# Reading a minibinder's interface with a DUF1499 protein

The target, a DUF1499 domain-containing protein from Comamonadaceae: MPVTTRLQSARTASTLALLVAGFAAHAVPAAPPVASPATDATRAALACKVTSNCVNSFGTSGLGPLRFEGTPTQAMEALRATLAKFPQAKIVKTDALSMEVVFTTFLGFRDLVDFRVDAEAQRIDYRSRSLVGKYDFGKNRSRMAEFSTQFEARRKR

The starting design, a 76-residue minibinder: MSEKMKKMMKIMKKFLKEFGLEDSELSDDSIVNEFMDYLMEKYPDHFFVKAYKKMSDEEKEHVLHDLKRILRLIRE

Co-folded model of the target and the binder:
């Protein structure tokens, strides 16, 4: 009784609070940190008007925010380091906490990625949207999935 | 619209007309695969075709996605 509960409570008290659906509070692999929600300002700035050629990090696209540790300057530097792996990308605007990047596809379609850094929540939100045509055939989603993979790989290496 | 896109649109329009595909019920994937085969047969020495042949399967998928975007611009 107390021994089993003590072991689970000692390691997983906060995890138990997050895992409600009958899941035993015990030594599971550490869950990824639960991201604070995107702010209303971020949701307004990065909204997709249509889903056929636009994705973002907080909607129904199956994508999530980029997570970082440290200062907003370090987050912006991490974005630049990741973008350096994408020769098709050109940074076209930078502010202290935001960045606009144009990705040009092989045949010349331009897609615009907006990044916003939230230092308090330690997250980077984004929107990737096509500037030409009504349909992207999944390109914006696949771009941000690949970008996210490279962003996370940079941090671990 | 870039000049590369305009040229590709013109070539694709010619292909669609020549093969009677302007109003085809074939899928976008079928049409762009046939178009790529047409380019490889008709223009084997063209830079675009040579580059495509050297691409990985993943890179080829990116090109085929762009061709579908062009097909939709033509049909809009």
């Amino acid at each position: 009784m107390p021994v089993t509960t003590r072991l689970q409570s000692a390691r997983t008290a906060s995890t138990l609070a997050l895992l409600v659906a009958g899941f035993a509070a015990h030594a599971v692999p550490a869950a990824p940190p639960v991201a604070s929600p995107a702010t209303d300002a971020t949701r307004a700035a990065l909204a997709c008007k249509v889903t056929s050629n636009c994705v973002n990090s907080f909607g129904t696209s199956g994508l999530g925010p980029l997570r970082f540790e440290g200062t907003p300057t370090q987050a912006m530097e991490a974005l630049r380091a990741t973008l350096a792996k994408f020769p098709q990308a050109k940074i076209v605007k930078t502010d202290a906490l935001s960045m606009e990047v144009v990705f040009t596809t092989f045949l010349g379609f331009r897609d615009l990625v907006d990044f916003r850094v939230d230092a308090e929540a330690q997250r980077i939100d984004y929107r990737s949207r096509s500037l030409v045509g009504k349909y992207d055939f999944g390109k914006n989603r696949s771009r941000m999935a690949e970008f996210s993979t490279q962003f996370e790989a940079r941090r671990k290496r | 619209m870039s000049e590369k896109m305009k040229k590709m649109m013109k070539i694709m329009k010619k292909f669609l007309k020549e093969f009677g595909l302007e109003d085809s019920e074939l899928s976008d994937d079928s049409i762009v695969n046939e178009f790529m085969d047409y380019l490889m047969e008709k223009y084997p020495d063209h830079f675009f075709v040579k580059a495509y042949k050297k691409m990985s399967d993943e890179e080829k998928e990116h090109v085929l996605h762009d061709l579908k975007r062009i097909l939709r611009l033509i049909r809009e």

The site spans two stretches of the target. One runs from Thr105 to Asp111 and includes hydrophobic Phe106, Leu107 and Phe109. The other, mostly loop, runs from Ser130 to Lys139 and includes aromatic Tyr135 and Phe137. The binder meets them mainly through helix 4.

All structures and outcomes here reflect a computer's prediction of the interface, and none was measured in a laboratory. Each mutant is built on the running best, initially the starting design. Below, residues belong to the binder unless marked as the target's.

## Helix 4 and its flanking loops

Problem: How do the loop substitutions p.Met55Val and p.Glu76Ser affect the design?

Solution: Predicted affinity holds about steady, and the starting design stays. Met55 rests against target Phe106 and Glu76 grazes target Lys134, whereas neither shorter replacement keeps a stable contact. His62 also loses its hydrogen bond to target Lys139. These contacts appear dispensable here.

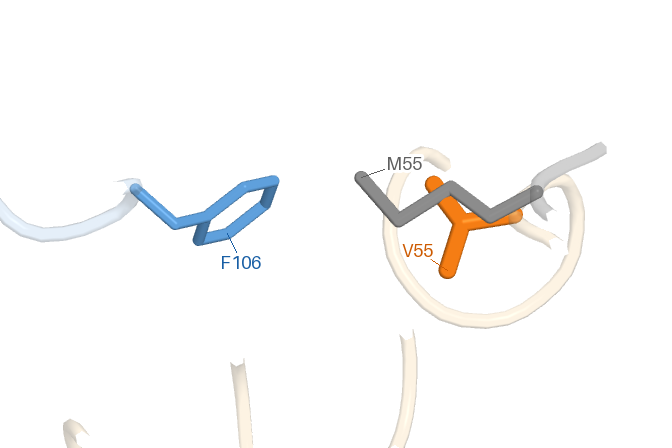
The p.Met55Val substitution beside target Phe106, with the old side chain gray, the new one orange and the target blue. These views use one predicted model apiece and draw its polar contacts as dashes; only those that persist from model to model count as bonds in the text.

Problem: What follows from p.Lys68Glu and p.Arg72Leu, both in helix 4?

Solution: The mutant is predicted to bind more weakly. Lys68 lies against target Phe137, and Arg72 against target Tyr135 and Phe137. Long, positive side chains suit aromatic faces, which may explain the loss, but the mutant cannot be placed reliably and neither substitution is tested alone.

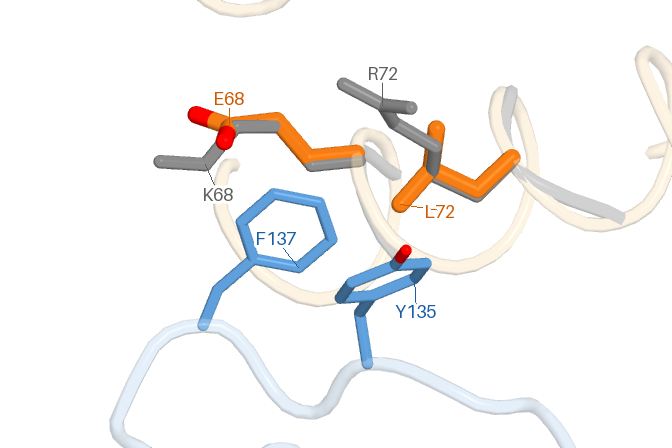
The p.Arg72Leu and p.Lys68Glu substitutions, overlaid on the earlier pose, with target Tyr135 and Phe137.

Problem: How does helix 4 respond to p.Asp66Gln and p.Arg69Tyr?

Solution: Predicted affinity decreases sharply. Asp66 hydrogen-bonds to target Thr105 and the backbone of target Phe106 and Leu107. Arg69 forms a salt bridge with target Asp111 and a hydrogen bond with target Ser130. Changing both charges and shapes probably disrupts this network, although the mutant's binding position is uncertain.

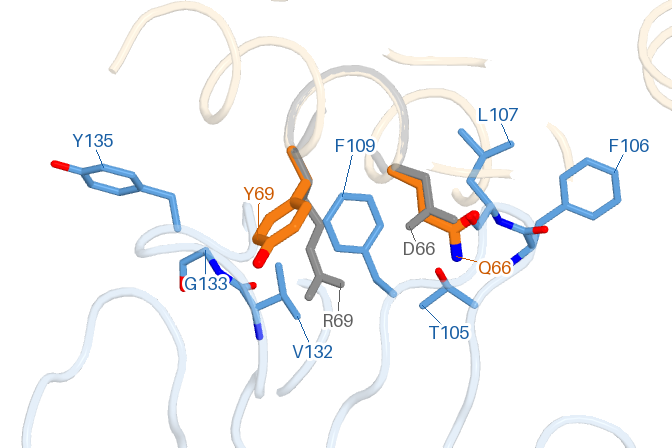
The p.Arg69Tyr and p.Asp66Gln substitutions, overlaid on the earlier pose, near target Thr105, Phe109 and Tyr135.

Problem: What happens with p.Asp23Lys in a loop and p.His65Phe in helix 4?

Solution: Predicted affinity increases, making this the running best. His65 touches target Phe137 and hydrogen-bonds to its backbone. Phe65 gives up that bond but lies against target Phe137 and Lys139, and the binder shifts. Nonpolar packing may help, though Lys23 could contribute despite making no lasting contact.

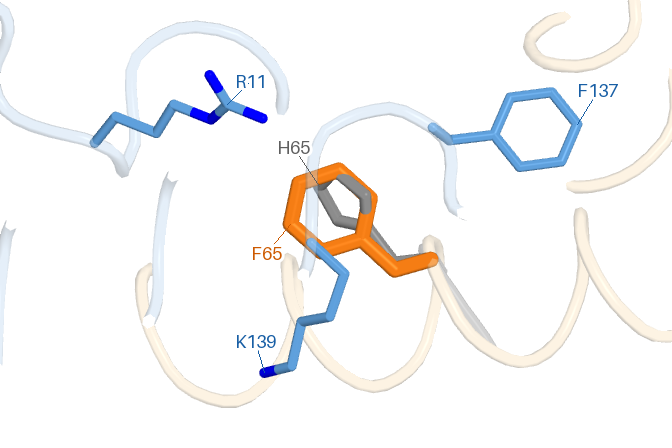
The p.His65Phe substitution, with the old binder overlaid on the new pose, near target Arg11, Phe137 and Lys139.

## Helix 2 and the middle of helix 4

Problem: What do p.Ser30Asp and p.Glu34Met do in helix 2?

Solution: The mutant scores far below the running best. Neither position consistently touches the target, before or after. The binder moves, but the contacts do not explain the drop.

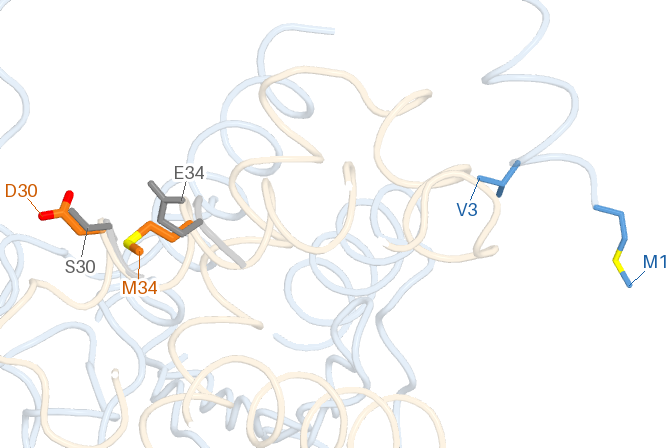
The p.Glu34Met and p.Ser30Asp substitutions with target Met1 and Val3.

Problem: How does p.His62Asn in helix 4 fare alongside terminal p.Glu76Asp?

Solution: It scores about level with the running best, which stays. Although the binder shifts, Asn62 preserves histidine's hydrogen bond to target Lys139, and Asp76 brushes target Lys134 as glutamate does. Both replacements seem to fill the same roles.

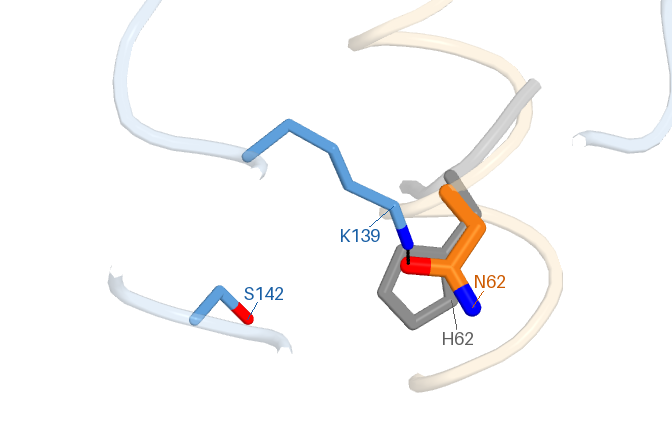
The p.His62Asn substitution with target Lys139 and Ser142.

Problem: What is the effect of p.Lys60Arg and p.Asp66Asn in helix 4?

Solution: Much weaker binding is predicted, with no dependable placement on the target. Lys60 has no stable contact, so suspicion falls on position 66. Asparagine matches aspartate in size but swaps an acceptor oxygen for a donor group and loses the charge. That probably suits the backbone of target Phe106 and Leu107 poorly.

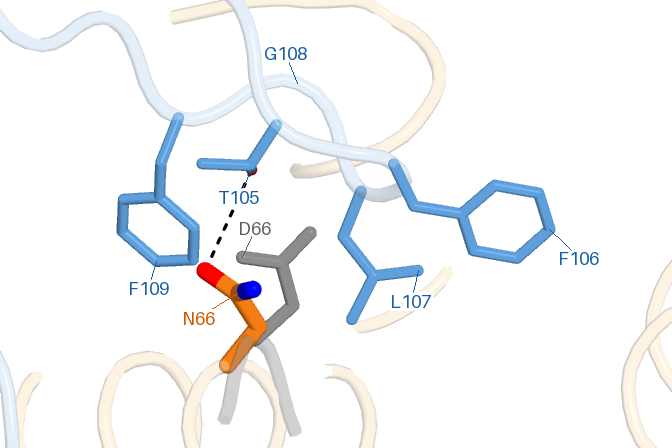
The p.Asp66Asn substitution with target Thr105 through Phe109.

Problem: Where do p.Leu26Lys in a loop and p.Phe65Asn in helix 4 leave the design?

Solution: Predicted affinity increases greatly, and the mutant becomes the running best. Asn65 trades the ring's packing for a hydrogen bond to the backbone of target Phe137, and the binder repositions. The original histidine makes that bond too, so asparagine's compactness may matter. Position 26 has no persistent target contact either way, but an indirect contribution remains possible.

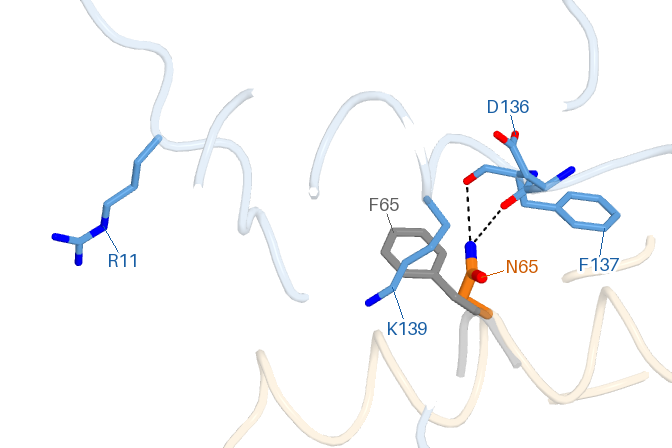
The p.Phe65Asn substitution with target Arg11, Asp136, Phe137 and Lys139.

## Around target Phe109 and Phe137

Problem: What comes of p.Lys60His and p.Leu73Met in helix 4?

Solution: Predicted affinity is essentially unchanged, and neither is kept. Met73 covers target Phe109 and Val132 as leucine does, suggesting that either hydrophobic chain serves. His60 reaches target Arg6, and other contacts come and go without net benefit.

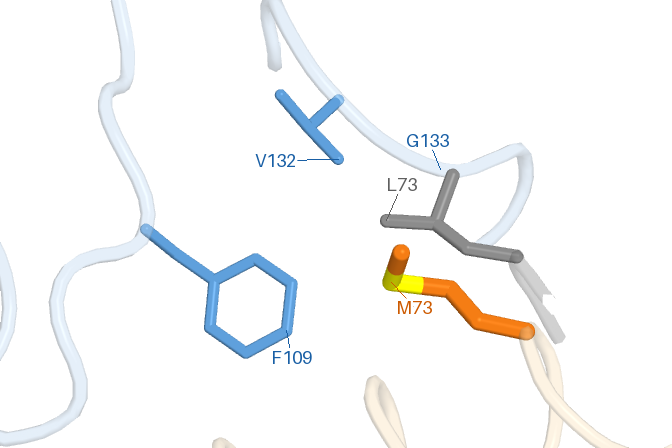
The p.Leu73Met substitution with target Phe109, Val132 and Gly133.

Problem: How do p.Met5Ile in helix 1 and p.Glu58Asp in helix 4 compare with the running best?

Solution: They score about the same and are left behind. Ile5 retains methionine's packing against target Gly108 and Phe109, while position 58 stays unengaged. Asn65 now touches target Phe137 without its hydrogen bond, another hint that this bond is not the whole story.

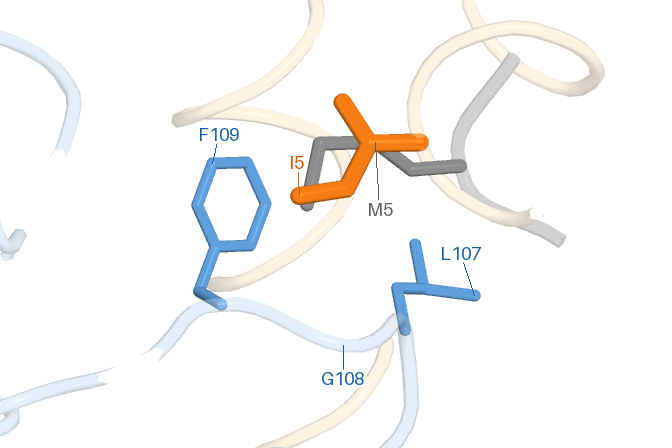
The p.Met5Ile substitution with target Leu107, Gly108 and Phe109.

Problem: What results from p.Glu58Ile and p.Asn65His in helix 4?

Solution: Predicted affinity decreases steeply. His65 leans on target Phe137 but lacks asparagine's backbone bond, and neither residue at 58 holds a contact. This fits a preference for a small polar residue at 65, although Ile58 may share responsibility.

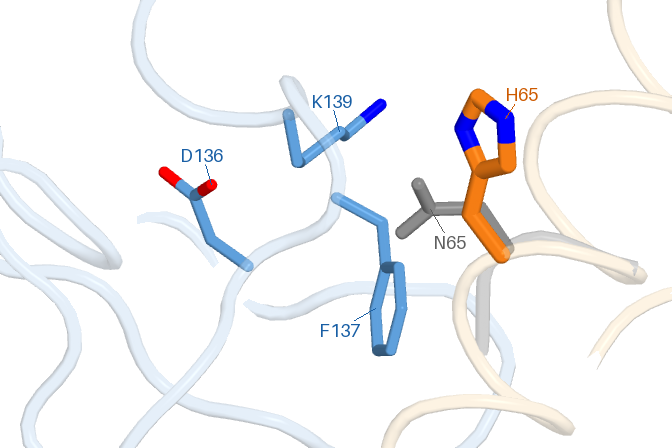
The p.Asn65His substitution with target Asp136, Phe137 and Lys139.

Problem: What if helix 4 carries p.Asp66Asn and p.Arg72Pro?

Solution: The mutant is predicted to bind far more weakly, and its position is unresolved. Asparagine again removes the charge beside target Thr105. Proline removes the long chain lying against target Tyr135 and Phe137 and tends to break helices. Either change could be costly.

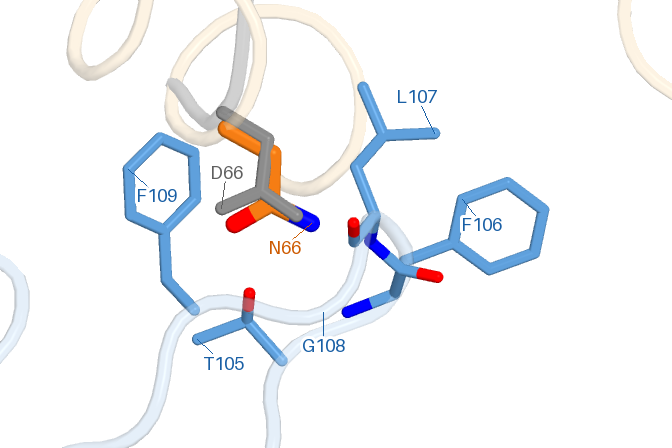
The p.Asp66Asn substitution, overlaid on the earlier pose, with target Thr105 through Phe109.

Problem: How do p.Glu22Leu in a loop and p.Glu58Asp in helix 4 perform?

Solution: Predicted affinity hardly moves, so the running best stands. Neither position engages the target steadily in either form, consistent with a neutral result.

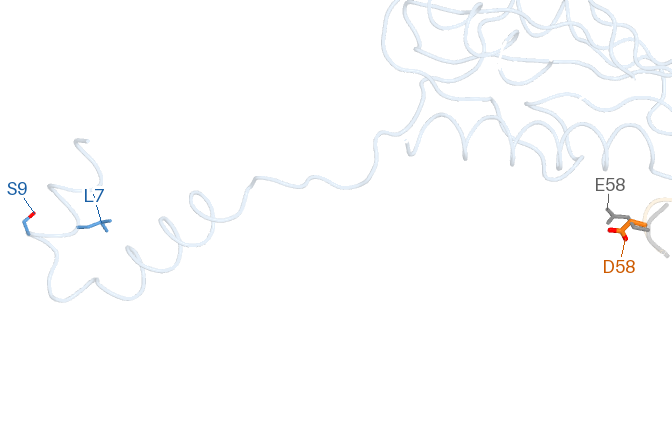
The p.Glu58Asp substitution with target Leu7 and Ser9.

## Along target Val132 to Lys139

Problem: What do p.Asp28Trp in helix 2 and p.Leu73Val in helix 4 bring?

Solution: This mutant scores far below the running best. Leu73 nestles against target Phe109 and Val132, but the shorter valine only skims target Gly133. Arg72 gains a hydrogen bond to target Tyr135, while helix 1 loses contacts with target Phe106, Leu107 and Gly108. Lost reach at 73 is a plausible cause. So is the bulk of Trp28, although it touches target Phe137 as aspartate does.

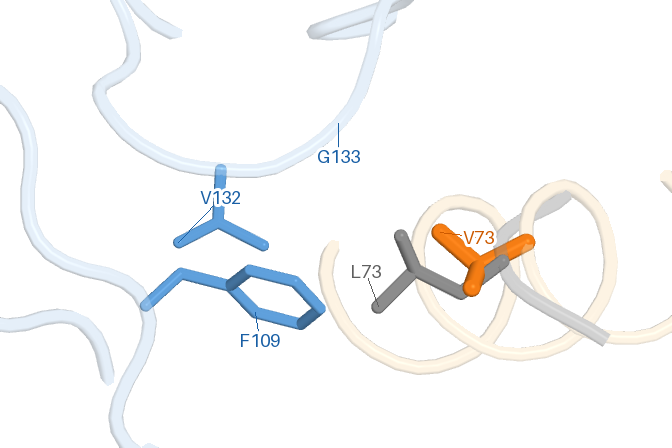
The p.Leu73Val substitution with target Phe109, Val132 and Gly133.

Problem: How does the design take p.Asp57Ala and p.Lys68Arg in helix 4?

Solution: It is predicted to bind about equally well, and neither substitution is adopted. Arg68 keeps a long, positive chain against target Phe137, while position 57 remains without a regular partner.

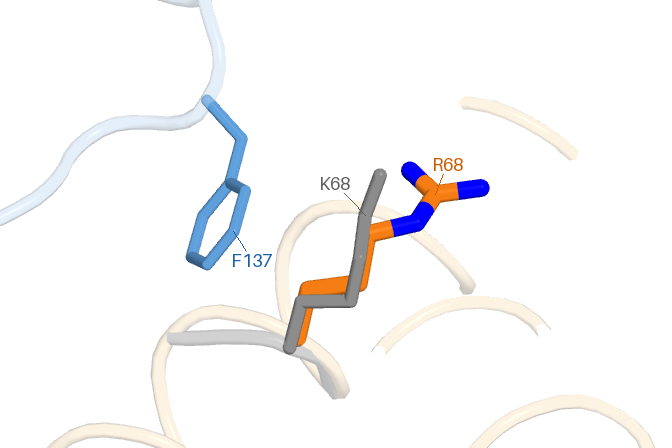
The p.Lys68Arg substitution with target Phe137.

Problem: What changes with p.Tyr43Met in a loop and p.His62Asp in helix 4?

Solution: The mutant is predicted to bind more tightly and becomes the running best. The hydrogen bond from His62 to target Lys139 gives way to a salt bridge, while Ile70 loses touch with target Leu107. Since neutral Asn62 brings no gain, charge is the likely reason. Position 43 makes no stable contact, but its effect is not isolated.

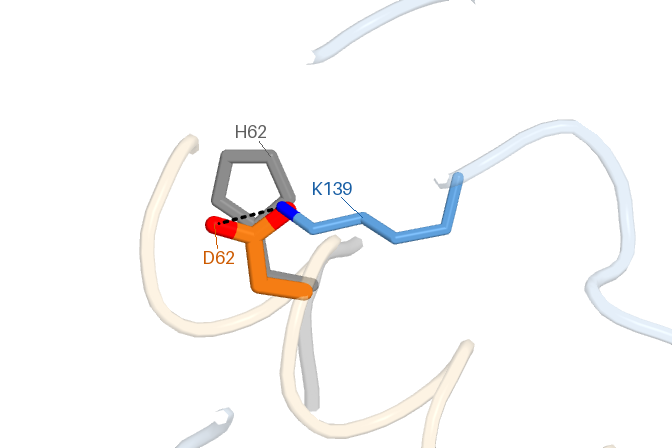
The p.His62Asp substitution with target Lys139.

## The whole interface

The overall best design: MSEKMKKMMKIMKKFLKEFGLEKSEKSDDSIVNEFMDYLMEKMPDHFFVKAYKKMSDEEKEDVLNDLKRILRLIRE

It carries p.Asp23Lys, p.Leu26Lys, p.Tyr43Met, p.His62Asp and p.His65Asn. It scores far above the starting design, and its interface is predicted with confidence.

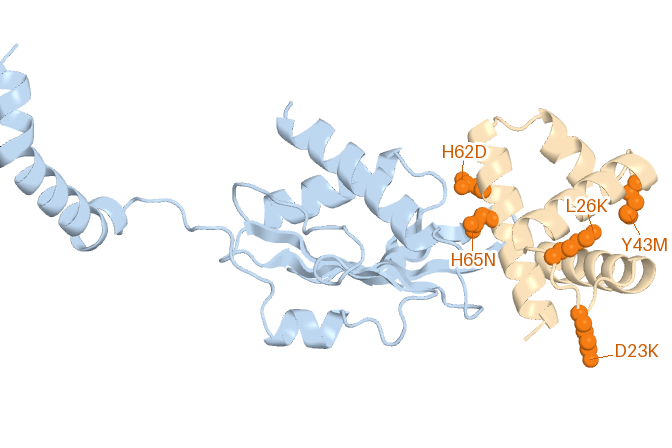
The final complex, with the target pale blue, the binder pale orange and side chains that differ from the start as orange spheres.

The predictions favor a polar core on helix 4: Asp66 for target Thr105 and the adjoining backbone, Arg69 for target Asp111 and Ser130, compact Asn65 beside target Phe137, and a negative charge at 62 facing target Lys139. Around it, they favor long, positive chains at 68 and 72 against the target's aromatic loop, and hydrophobic residues against target Phe109: leucine or methionine at 73, methionine or isoleucine at 5.

They argue against neutralizing Asp66, replacing Arg69 with tyrosine, removing the positive charges at 68 and 72, placing proline in helix 4 or shortening Leu73. Helix 2 also warrants caution, even at positions without target contacts. Because every mutant pairs two substitutions, each single-residue preference remains an inference.